# A nanobody against a Barwin domain-containing protein

## The starting design and how it sits

The starting design is a 122-residue nanobody (VHH) modelled against a Barwin domain-containing protein from Agaricomycetes. Nothing here is measured in a lab: the structures are predicted, and each outcome is called by computation.

Target sequence, possibly a single domain: MARFVTLFFALAAVLSATSGAPTPVEDIEKRAKTYHGRGTWYNTGLGACGWNNVDSDKVIALSSSIYGGGKHCGKTLTVTNKKNGKKATGKIVDECPGCASGDLDMTPGLFKKLGTLDEGVLSISWSL

Starting binder sequence: QVQLQESGGGLVQAGDSLRLSCTTSGSTFSKLPMGWFRQAPGEEREFGASIRSRGITNYADSVKGRFTISRDNAKNTVYLQMNSLKAEDTAVYYCAANRMSNQPLVDVWDYWGQGTQVTVSS

Computed backbone of the complex, before any changes:
Amino acid sequence: MARFVTLFFALAAVLSATSGAPTPVEDIEKRAKTYHGRGTWYNTGLGACGWNNVDSDKVIALSSSIYGGGKHCGKTLTVTNKKNGKKATGKIVDECPGCASGDLDMTPGLFKKLGTLDEGVLSISWSL
Amino acid sequence: QVQLQESGGGLVQAGDSLRLSCTTSGSTFSKLPMGWFRQAPGEEREFGASIRSRGITNYADSVKGRFTISRDNAKNTVYLQMNSLKAEDTAVYYCAANRMSNQPLVDVWDYWGQGTQVTVSS
Repeated sequence: MARFVTLFFALAAVLSATSGAPTPVEDIEKRAKTYHGRGTWYNTGLGACGWNNVDSDKVIALSSSIYGGGKHCGKTLTVTNKKNGKKATGKIVDECPGCASGDLDMTPGLFKKLGTLDEGVLSISWSL
Repeated sequence: QVQLQESGGGLVQAGDSLRLSCTTSGSTFSKLPMGWFRQAPGEEREFGASIRSRGITNYADSVKGRFTISRDNAKNTVYLQMNSLKAEDTAVYYCAANRMSNQPLVDVWDYWGQGTQVTVSS
């Protein structure tokens, strides 16, 4: 008796919670989404957006999931180094197919506004 | 999982050329930065060369003009052409891949092969 009722009630509660409550992602849809991830630097040239850039430029490669077939090409975003609070702006020009959605690959010209090249990897936040 | 397999190492004379190959097992090869690193006995692993998916390369100063990195995305293979070899080029050569960048910093690279020995006799 006790095993039957407990199992049925718990299953119903799980299904209700799964279908009914908004997630943090839904709350974000009303404002600019903030991303968190790794910031790296890379040597640039011809990017996925179709422009040639040089390493002294302040430009960014996005993950494929955010790149979205180039729909953000030419847009500017602000990158924050979470460790030291430094901020800098860069232009979207390229795709980083191996990046997770919050990761950015940046030219040395941009990365040096946020940290030193010898750090290699920064903990960053940014929004579109 | 990305797996990397080096080949083409061996014993050569100073002044000789040698070509290393690195074959990947994975559908994402054409999208990843690839690199070659080396480790001499008793030394730290050091950067040699890297190549991005679109062909942009970077070289350590010690190998510029002598080594050439290239990739064949249809064969899932990256190469290191080593010309004018010197005794100081003696090392185990490692192929590496990185999800994001082509930096020379060892700690940035995510995937490593088991290495191939290159020995340059004088």

Numbering is sequential along each chain, with no antibody scheme. Residues belong to the binder unless labelled as the target's.

CDR3 supplies most of the interface, with Met100 lying against target Thr40 and its neighbours, and the next few residues running past target Trp41 and Asn43. From CDR2, Arg52 and Arg54 form salt bridges with target Asp94. In CDR1, Lys31 rests on target Pro97. Each trial changes the incumbent, meaning the best design so far.

## The CDR2 arginines and neighbouring loops

Trial 1 is Arg52Tyr/Ser101Ala. Arg52 pairs with target Asp94 and contacts target Tyr42 and Asn43, while Ser101 hydrogen-bonds to the backbone of target Trp41. Benchmarked against the incumbent, the variant ranks far lower for predicted binding. Tyr52 hydrogen-bonds to target Asp105 instead, and Ala101 makes little contact. A neutral ring probably replaces the salt bridge poorly, though either change could contribute.

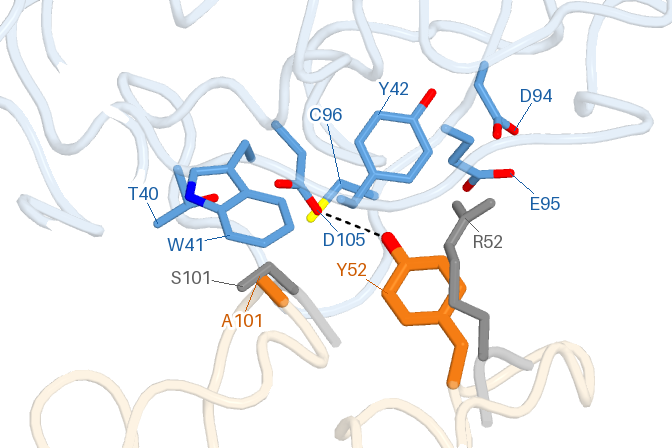
Arg52Tyr/Ser101Ala near target Trp41, Tyr42, Asp94 and Asp105, with old side chains gray, new ones orange and target residues blue. Each close-up shows one of several predicted models, with close polar atoms joined by dashes; a bond that most other predictions lack is treated as absent in the text.

Trial 2, Asn102Ser/Pro104Lys, replaces an asparagine hydrogen-bonded to target Asn43 and a proline lying against target Trp41. Once these changes are made, the binder is predicted to grip far more loosely than the incumbent. No reliable placement emerges. Serine may lack the necessary reach, and losing proline may make the loop floppier.

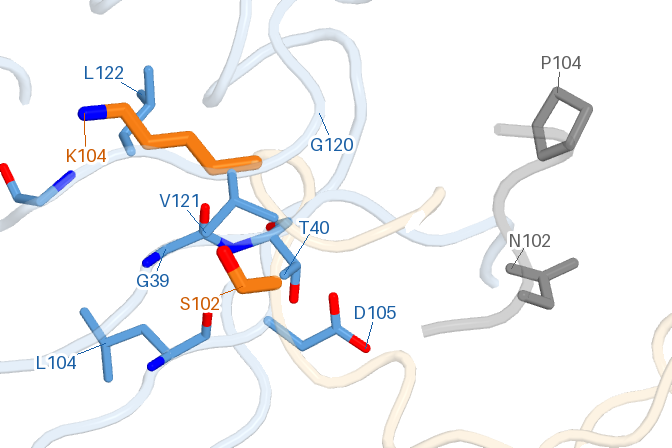
Asn102Ser/Pro104Lys laid onto the incumbent's pose, near target Thr40, Asp105 and Gly120.

Trial 3 makes Lys31Leu/Ser101Met, where Lys31 touches target Pro97 and Ser101 bonds to the backbone of target Trp41. It would seem that the pair leaves predicted affinity far lower. The modelled complex is too uncertain for contacts to explain why.

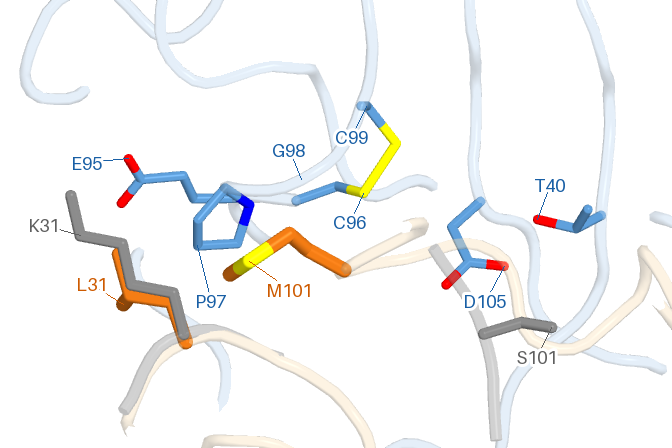
Lys31Leu/Ser101Met overlaid on the incumbent's pose, beside target Thr40 and Pro97.

Trial 4, Arg52Glu/Leu105Ala, alters an arginine paired with target Asp94 and the leucine resting on target Asp118. Relative to the incumbent, it seems to strongly disfavor complex formation in the prediction. Its contacts cannot be read with confidence, but a glutamate facing target Asp94 would plausibly turn attraction into repulsion.

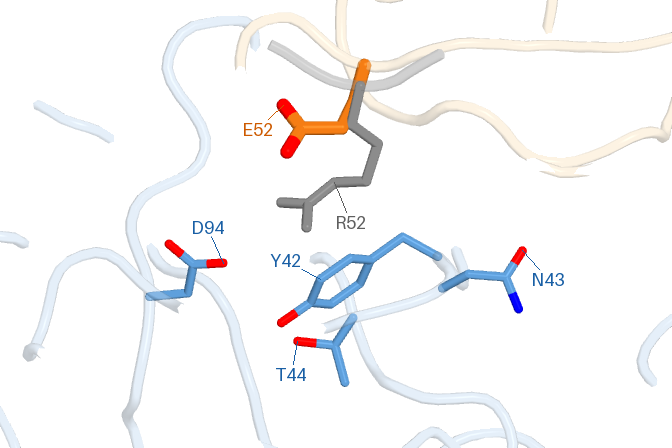
Arg52Glu with target Tyr42, Asn43, Thr44 and Asp94.

Trial 5 is Arg54Lys/Ser101Tyr. Arg54 lies along target Gly47 and Ala48 and pairs with target Asp94; Ser101 bonds to target Trp41. Set against the incumbent, the variant ranks far lower for computed binding. Its position on the target is unresolved. Lysine keeps the charge but lacks arginine's flat, hydrogen-bonding guanidinium group, which may matter, although the tyrosine could also be responsible.

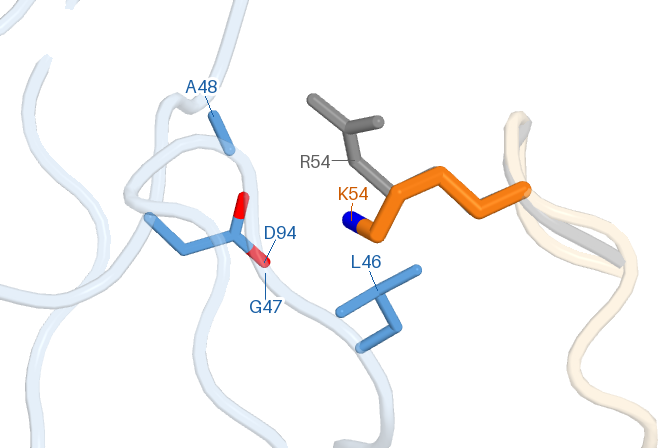
Arg54Lys superimposed on the incumbent's pose, near target Gly47, Ala48 and Asp94.

Trial 6 introduces Arg99Trp/Gln103Glu. Arg99 contacts target Gly98, close to the like charge of target Arg38, and Gln103 hydrogen-bonds to target Trp41 and Gly120. With both changes made, the binder is expected to hold far more loosely than the incumbent. The prediction yields no trustworthy arrangement. Glutamate cannot donate hydrogen bonds as glutamine does, and tryptophan may be hard to accommodate.

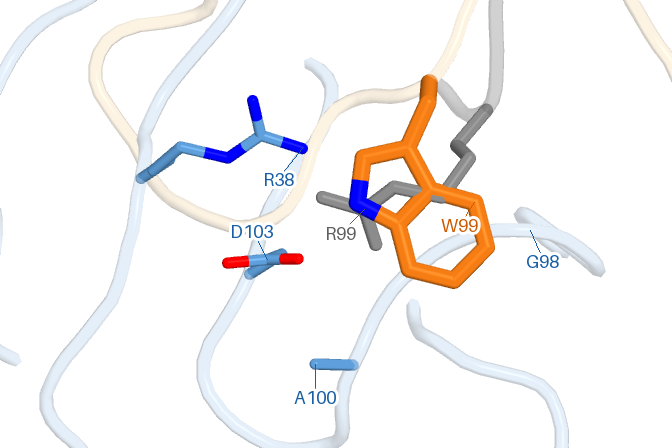
Arg99Trp laid onto the incumbent's pose, near target Arg38, Gly98 and Asp103.

Trial 7, Arg54His/Leu105Phe, changes a salt-bridge partner of target Asp94 and the leucine beside target Asp118. These changes appear to leave predicted affinity far lower. Phe105 spreads across target Trp41, Leu117, Asp118 and Gly120, but His54 only grazes the surface, and Gln103 loses a hydrogen bond to target Trp41. The wider packing probably cannot repay the lost polar interactions.

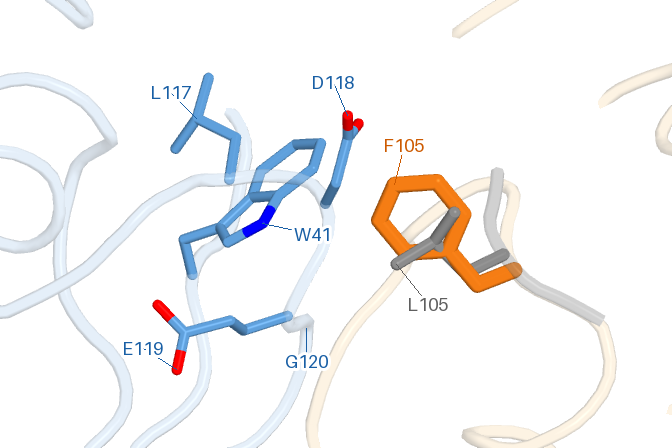
Leu105Phe among target Trp41, Leu117, Asp118 and Gly120.

Trial 8 is Arg52His/Arg99Lys. Arg52 contacts target Tyr42, Asn43 and Asp94, and Arg99 bonds to the backbone of target Gly98. Compared with the incumbent, the pair is predicted to disfavor complex formation. His52 still lies against target Tyr42 and Lys99 against target Gly98, but the salt bridge and backbone bonds are gone. Retained packing may explain why the drop is milder than in the earlier Arg52 trials.

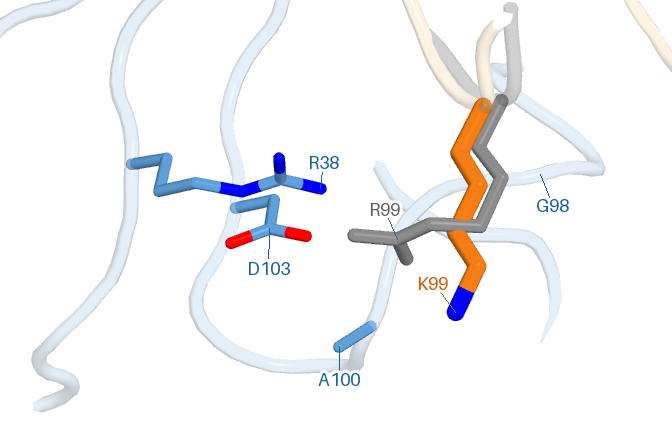
Arg99Lys beside target Arg38, Gly98, Ala100 and Asp103.

## CDR1 and CDR3 around target Gly98 and Trp41

Trial 9, Leu32His/Arg99Gly, centres on target Gly98, which Leu32 brushes and Arg99 contacts directly. Benchmarked against the incumbent, the variant ranks far lower for modelled binding. It has no dependable docking geometry. Glycine's flexibility or histidine's polarity might unsettle the loops, but no contacts confirm this.

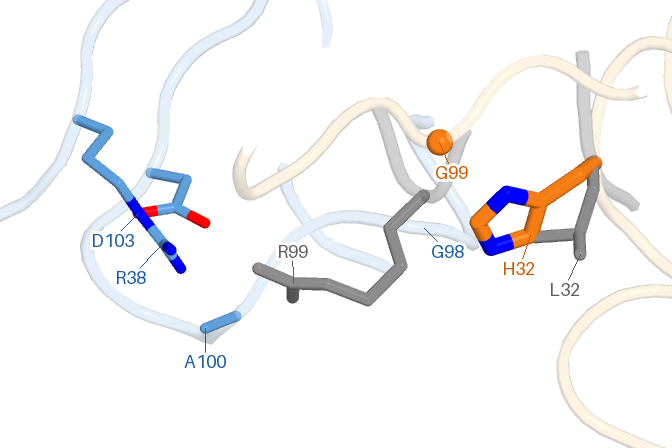
Leu32His/Arg99Gly with target Arg38, Gly98 and Asp103.

Trial 10 makes Arg99Val/Gln103Ile, replacing hydrogen-bond partners of target Gly98, Trp41 and Gly120. Once it is made, the predicted grip is far looser than the incumbent's. Val99 scarcely reaches the target, Ile103 meets target Trp41 without hydrogen bonding, and Asn102 loses its bonds to target Asn43. This stretch seems to need polar bonding as well as packing.

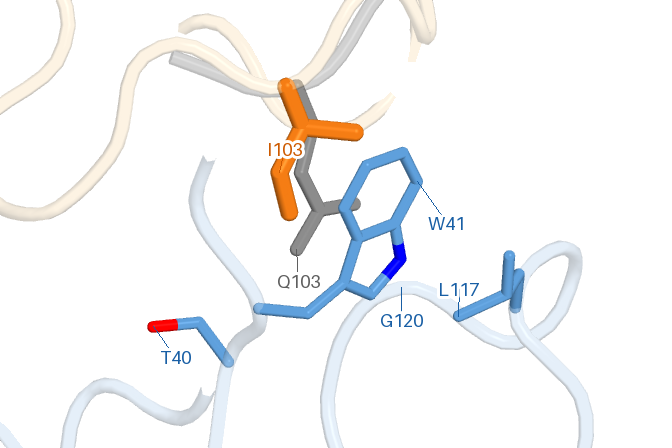
Gln103Ile near target Thr40, Trp41, Leu117 and Gly120.

Trial 11 is Leu32Ile/Pro104Phe. Leu32 skims target Gly98, and Pro104 sits against target Trp41. It would seem that computed affinity ends up far lower. The binding mode is uncertain. Both trials that replace Pro104 end this way, suggesting that its rigid ring shapes CDR3, though neither tests it alone.

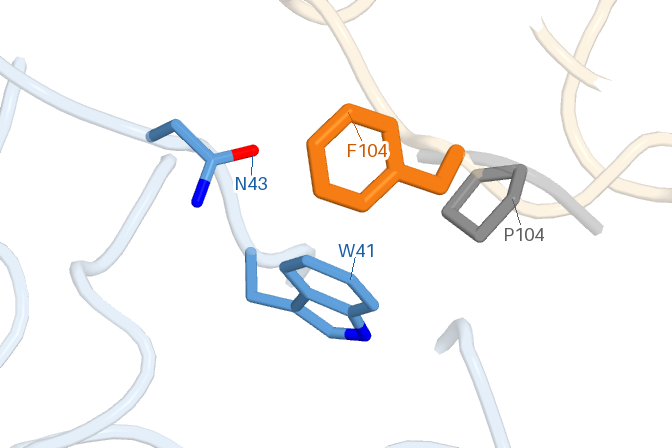
Pro104Phe beside target Trp41 and Asn43.

## CDR2 and CDR3 around target Asn43 and Thr40

Trial 12 is Ile56Asn/Ser101His. Ile56 rests on target Asn43 and Gly45, and Ser101 bonds to the backbone of target Trp41. Relative to the incumbent, the pair seems to favor complex formation in the prediction, and both changes are carried forward.

His101 now lies against target Thr40, while Asn56 only skirts the target loop from Asn43 to Leu46. Ser53 takes over from Lys31 on target Pro97, Val108 reaches target Val121, and Arg52 and Asn102 each give up a hydrogen bond to target Asn43. Histidine may fill space that serine leaves empty, and asparagine may suit a polar edge, but their contributions cannot be separated.

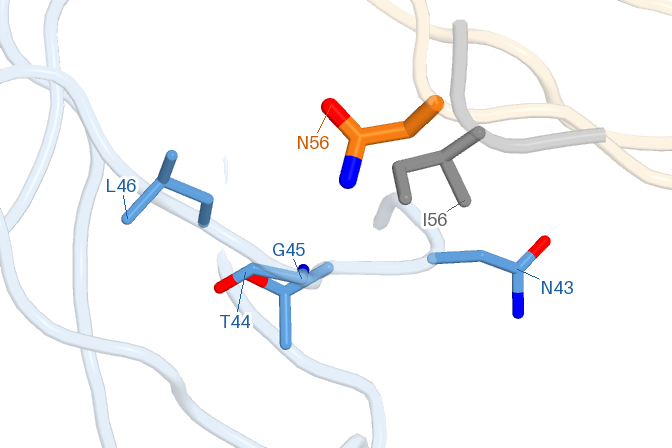
Ile56Asn alongside target Asn43, Thr44, Gly45 and Leu46.

Trial 13 applies Met100Phe/His101Ser to the new incumbent. Met100 nestles among target Arg38, Thr40, Cys96, Cys99 and Asp103, and His101 touches target Thr40. Against the incumbent, the variant ranks far lower for predicted binding. Ser101 recovers its backbone bond but lacks histidine's packing, and Phe100 misses target Cys96. A rigid ring may fit this patch less well than flexible methionine, and the reversion may add to the cost.

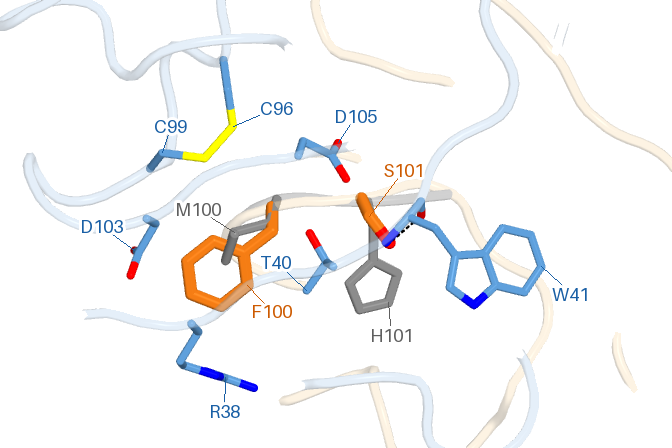
Met100Phe/His101Ser among target Arg38, Thr40, Trp41, Cys96 and Cys99.

Trial 14, Arg99Asn/Met100Phe, changes the same methionine along with the arginine lying on target Gly98. With these in place, the binder is expected to grip far more loosely than the incumbent. Phe100 keeps target Cys96 this time but loses target Asp103, and Asn99 makes only glancing contact. Since His101 is retained here, the repeated drop points toward a preference for Met100, without proving it.

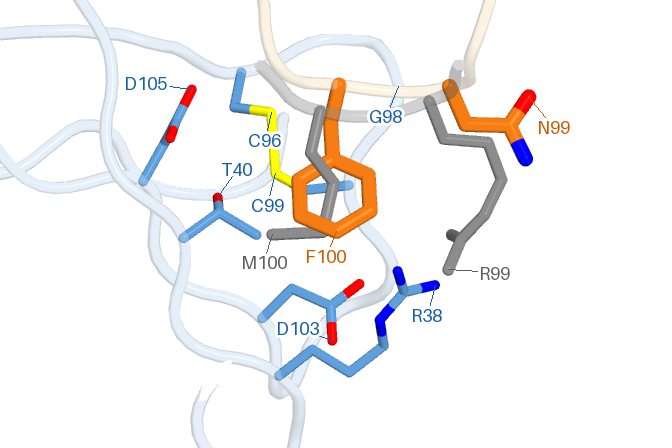
Arg99Asn/Met100Phe near target Arg38, Cys96, Gly98 and Asp103.

Trial 15 makes Asn58Tyr/Arg99Ser. In the incumbent, Asn58 hydrogen-bonds to target Asn43, and Arg99 touches target Gly98. The pair appears to leave predicted affinity about where it was, and it is not kept. Tyr58 leans on target Asn43 without the bond, while Ser99 stays on target Gly98 and hydrogen-bonds to target Arg38. Arginine thus seems dispensable at position 99, although a gain at one site could mask a loss at the other.

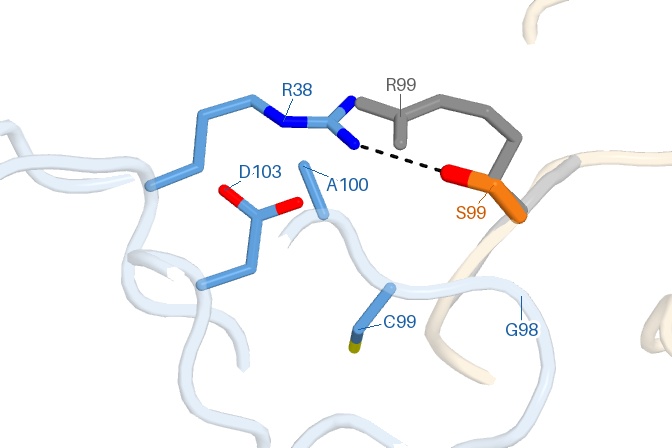
Arg99Ser with target Arg38, Gly98, Cys99 and Asp103.

## The acidic patch and the interface edges

Trial 16 is Arg52Ile/Arg99Gly. In this incumbent, Arg52 lies on target Tyr42 and pairs with target Asp94 and Asp105, while Arg99 meets target Gly98. Relative to the incumbent, the changes are predicted to strongly disfavor complex formation. No well-defined complex results. Isoleucine offers the target's acidic patch no countercharge, a likely cost, and glycine may also loosen CDR3.

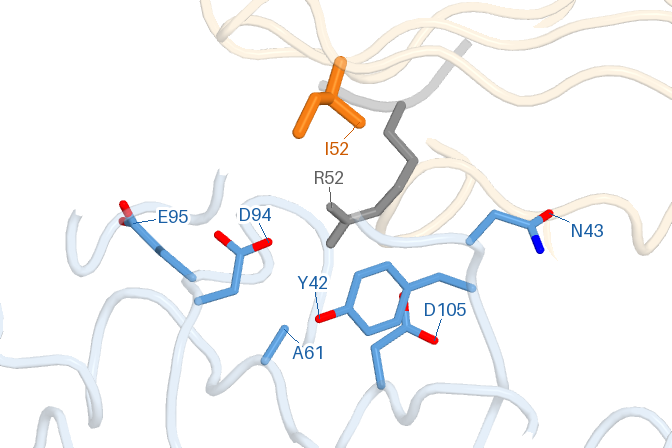
Arg52Ile near target Tyr42, Asp94 and Asp105.

Trial 17, Arg52Asp/Arg99Asn, again replaces the arginines facing that acidic patch and target Gly98. Once it is made, the modelled grip is far looser than the incumbent's. The binder cannot be placed reliably. Repulsion between Asp52 and the target's aspartates is a plausible cause, consistent with the decline of every variant lacking Arg52.

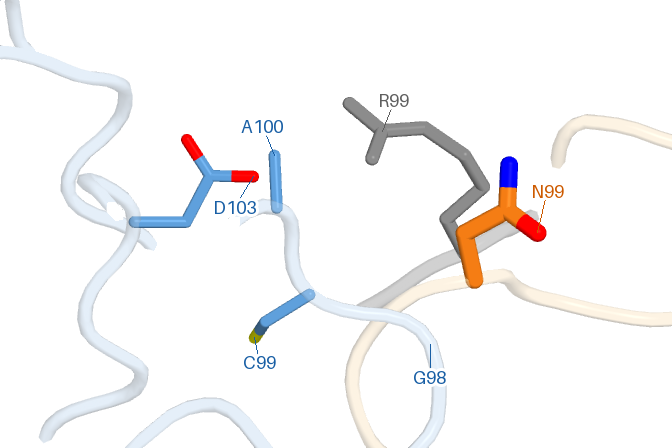
Arg99Asn beside target Gly98, Cys99, Ala100 and Asp103.

Trial 18 is Asn58Ser/Val108Thr. Asn58 touches and hydrogen-bonds to target Asn43, and Val108 rests on target Val121. It would seem that the pair leaves predicted affinity higher, and both changes are kept. Ser58 preserves the hydrogen bond, while Thr108 makes only light contact. Asn102 regains its lost bond to target Asn43 and Lys31 replaces Ser53 on target Pro97, though Gln103 loses a bond to target Trp41. The smaller serine may give target Asn43 room to engage both loops, but neither change is tested alone.

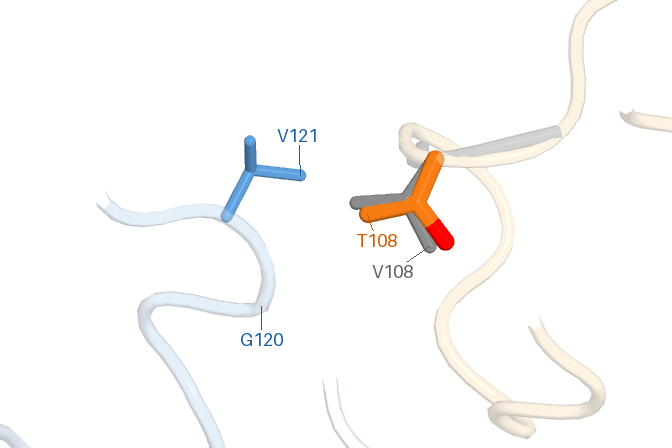
Val108Thr next to target Gly120 and Val121.

## The whole interface

The overall best design carries Ile56Asn/Asn58Ser/Ser101His/Val108Thr. It ranks far above the starting design for predicted binding, and its interface is modelled with confidence.

Final binder sequence: QVQLQESGGGLVQAGDSLRLSCTTSGSTFSKLPMGWFRQAPGEEREFGASIRSRGNTSYADSVKGRFTISRDNAKNTVYLQMNSLKAEDTAVYYCAANRMHNQPLVDTWDYWGQGTQVTVSS

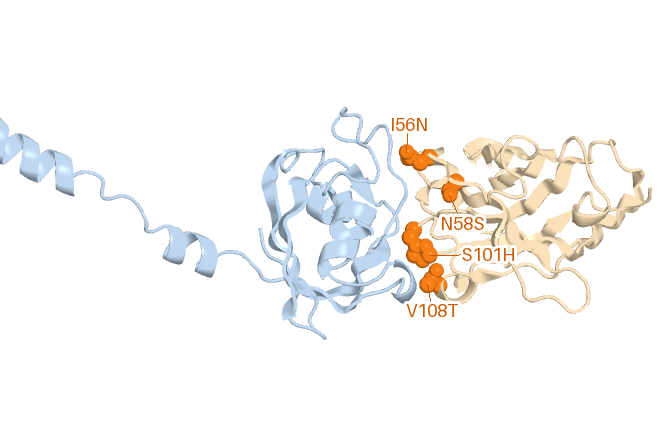
The whole final complex, with the target pale blue, the binder pale orange and side chains that differ from the start as orange spheres.

Because every trial pairs two changes, preferences at single positions are inferences. The predictions favor arginine at binder positions 52 and 54, where long, positive side chains reach target Asp94. In CDR3, they favor flexible, hydrophobic Met100 in the patch around target Thr40 and Cys99, the amides of Asn102 and Gln103 for hydrogen bonds to target Asn43, Trp41 and Gly120, and rigid Pro104 against target Trp41. Lys31 and Leu105 add packing on target Pro97 and Asp118.

Around that core, the predictions favor His101 together with Asn56, and the small hydroxyl side chains of Ser58 together with Thr108. Position 99 accepts arginine, or serine when paired with Tyr58, both touching target Gly98.

The predictions argue against neutral or acidic replacements for Arg52, shorter substitutes for Arg54, phenylalanine at position 100, and giving up the CDR3 amides or proline. Extra hydrophobic contact is not expected to make up for losing the salt bridges and hydrogen bonds at the core.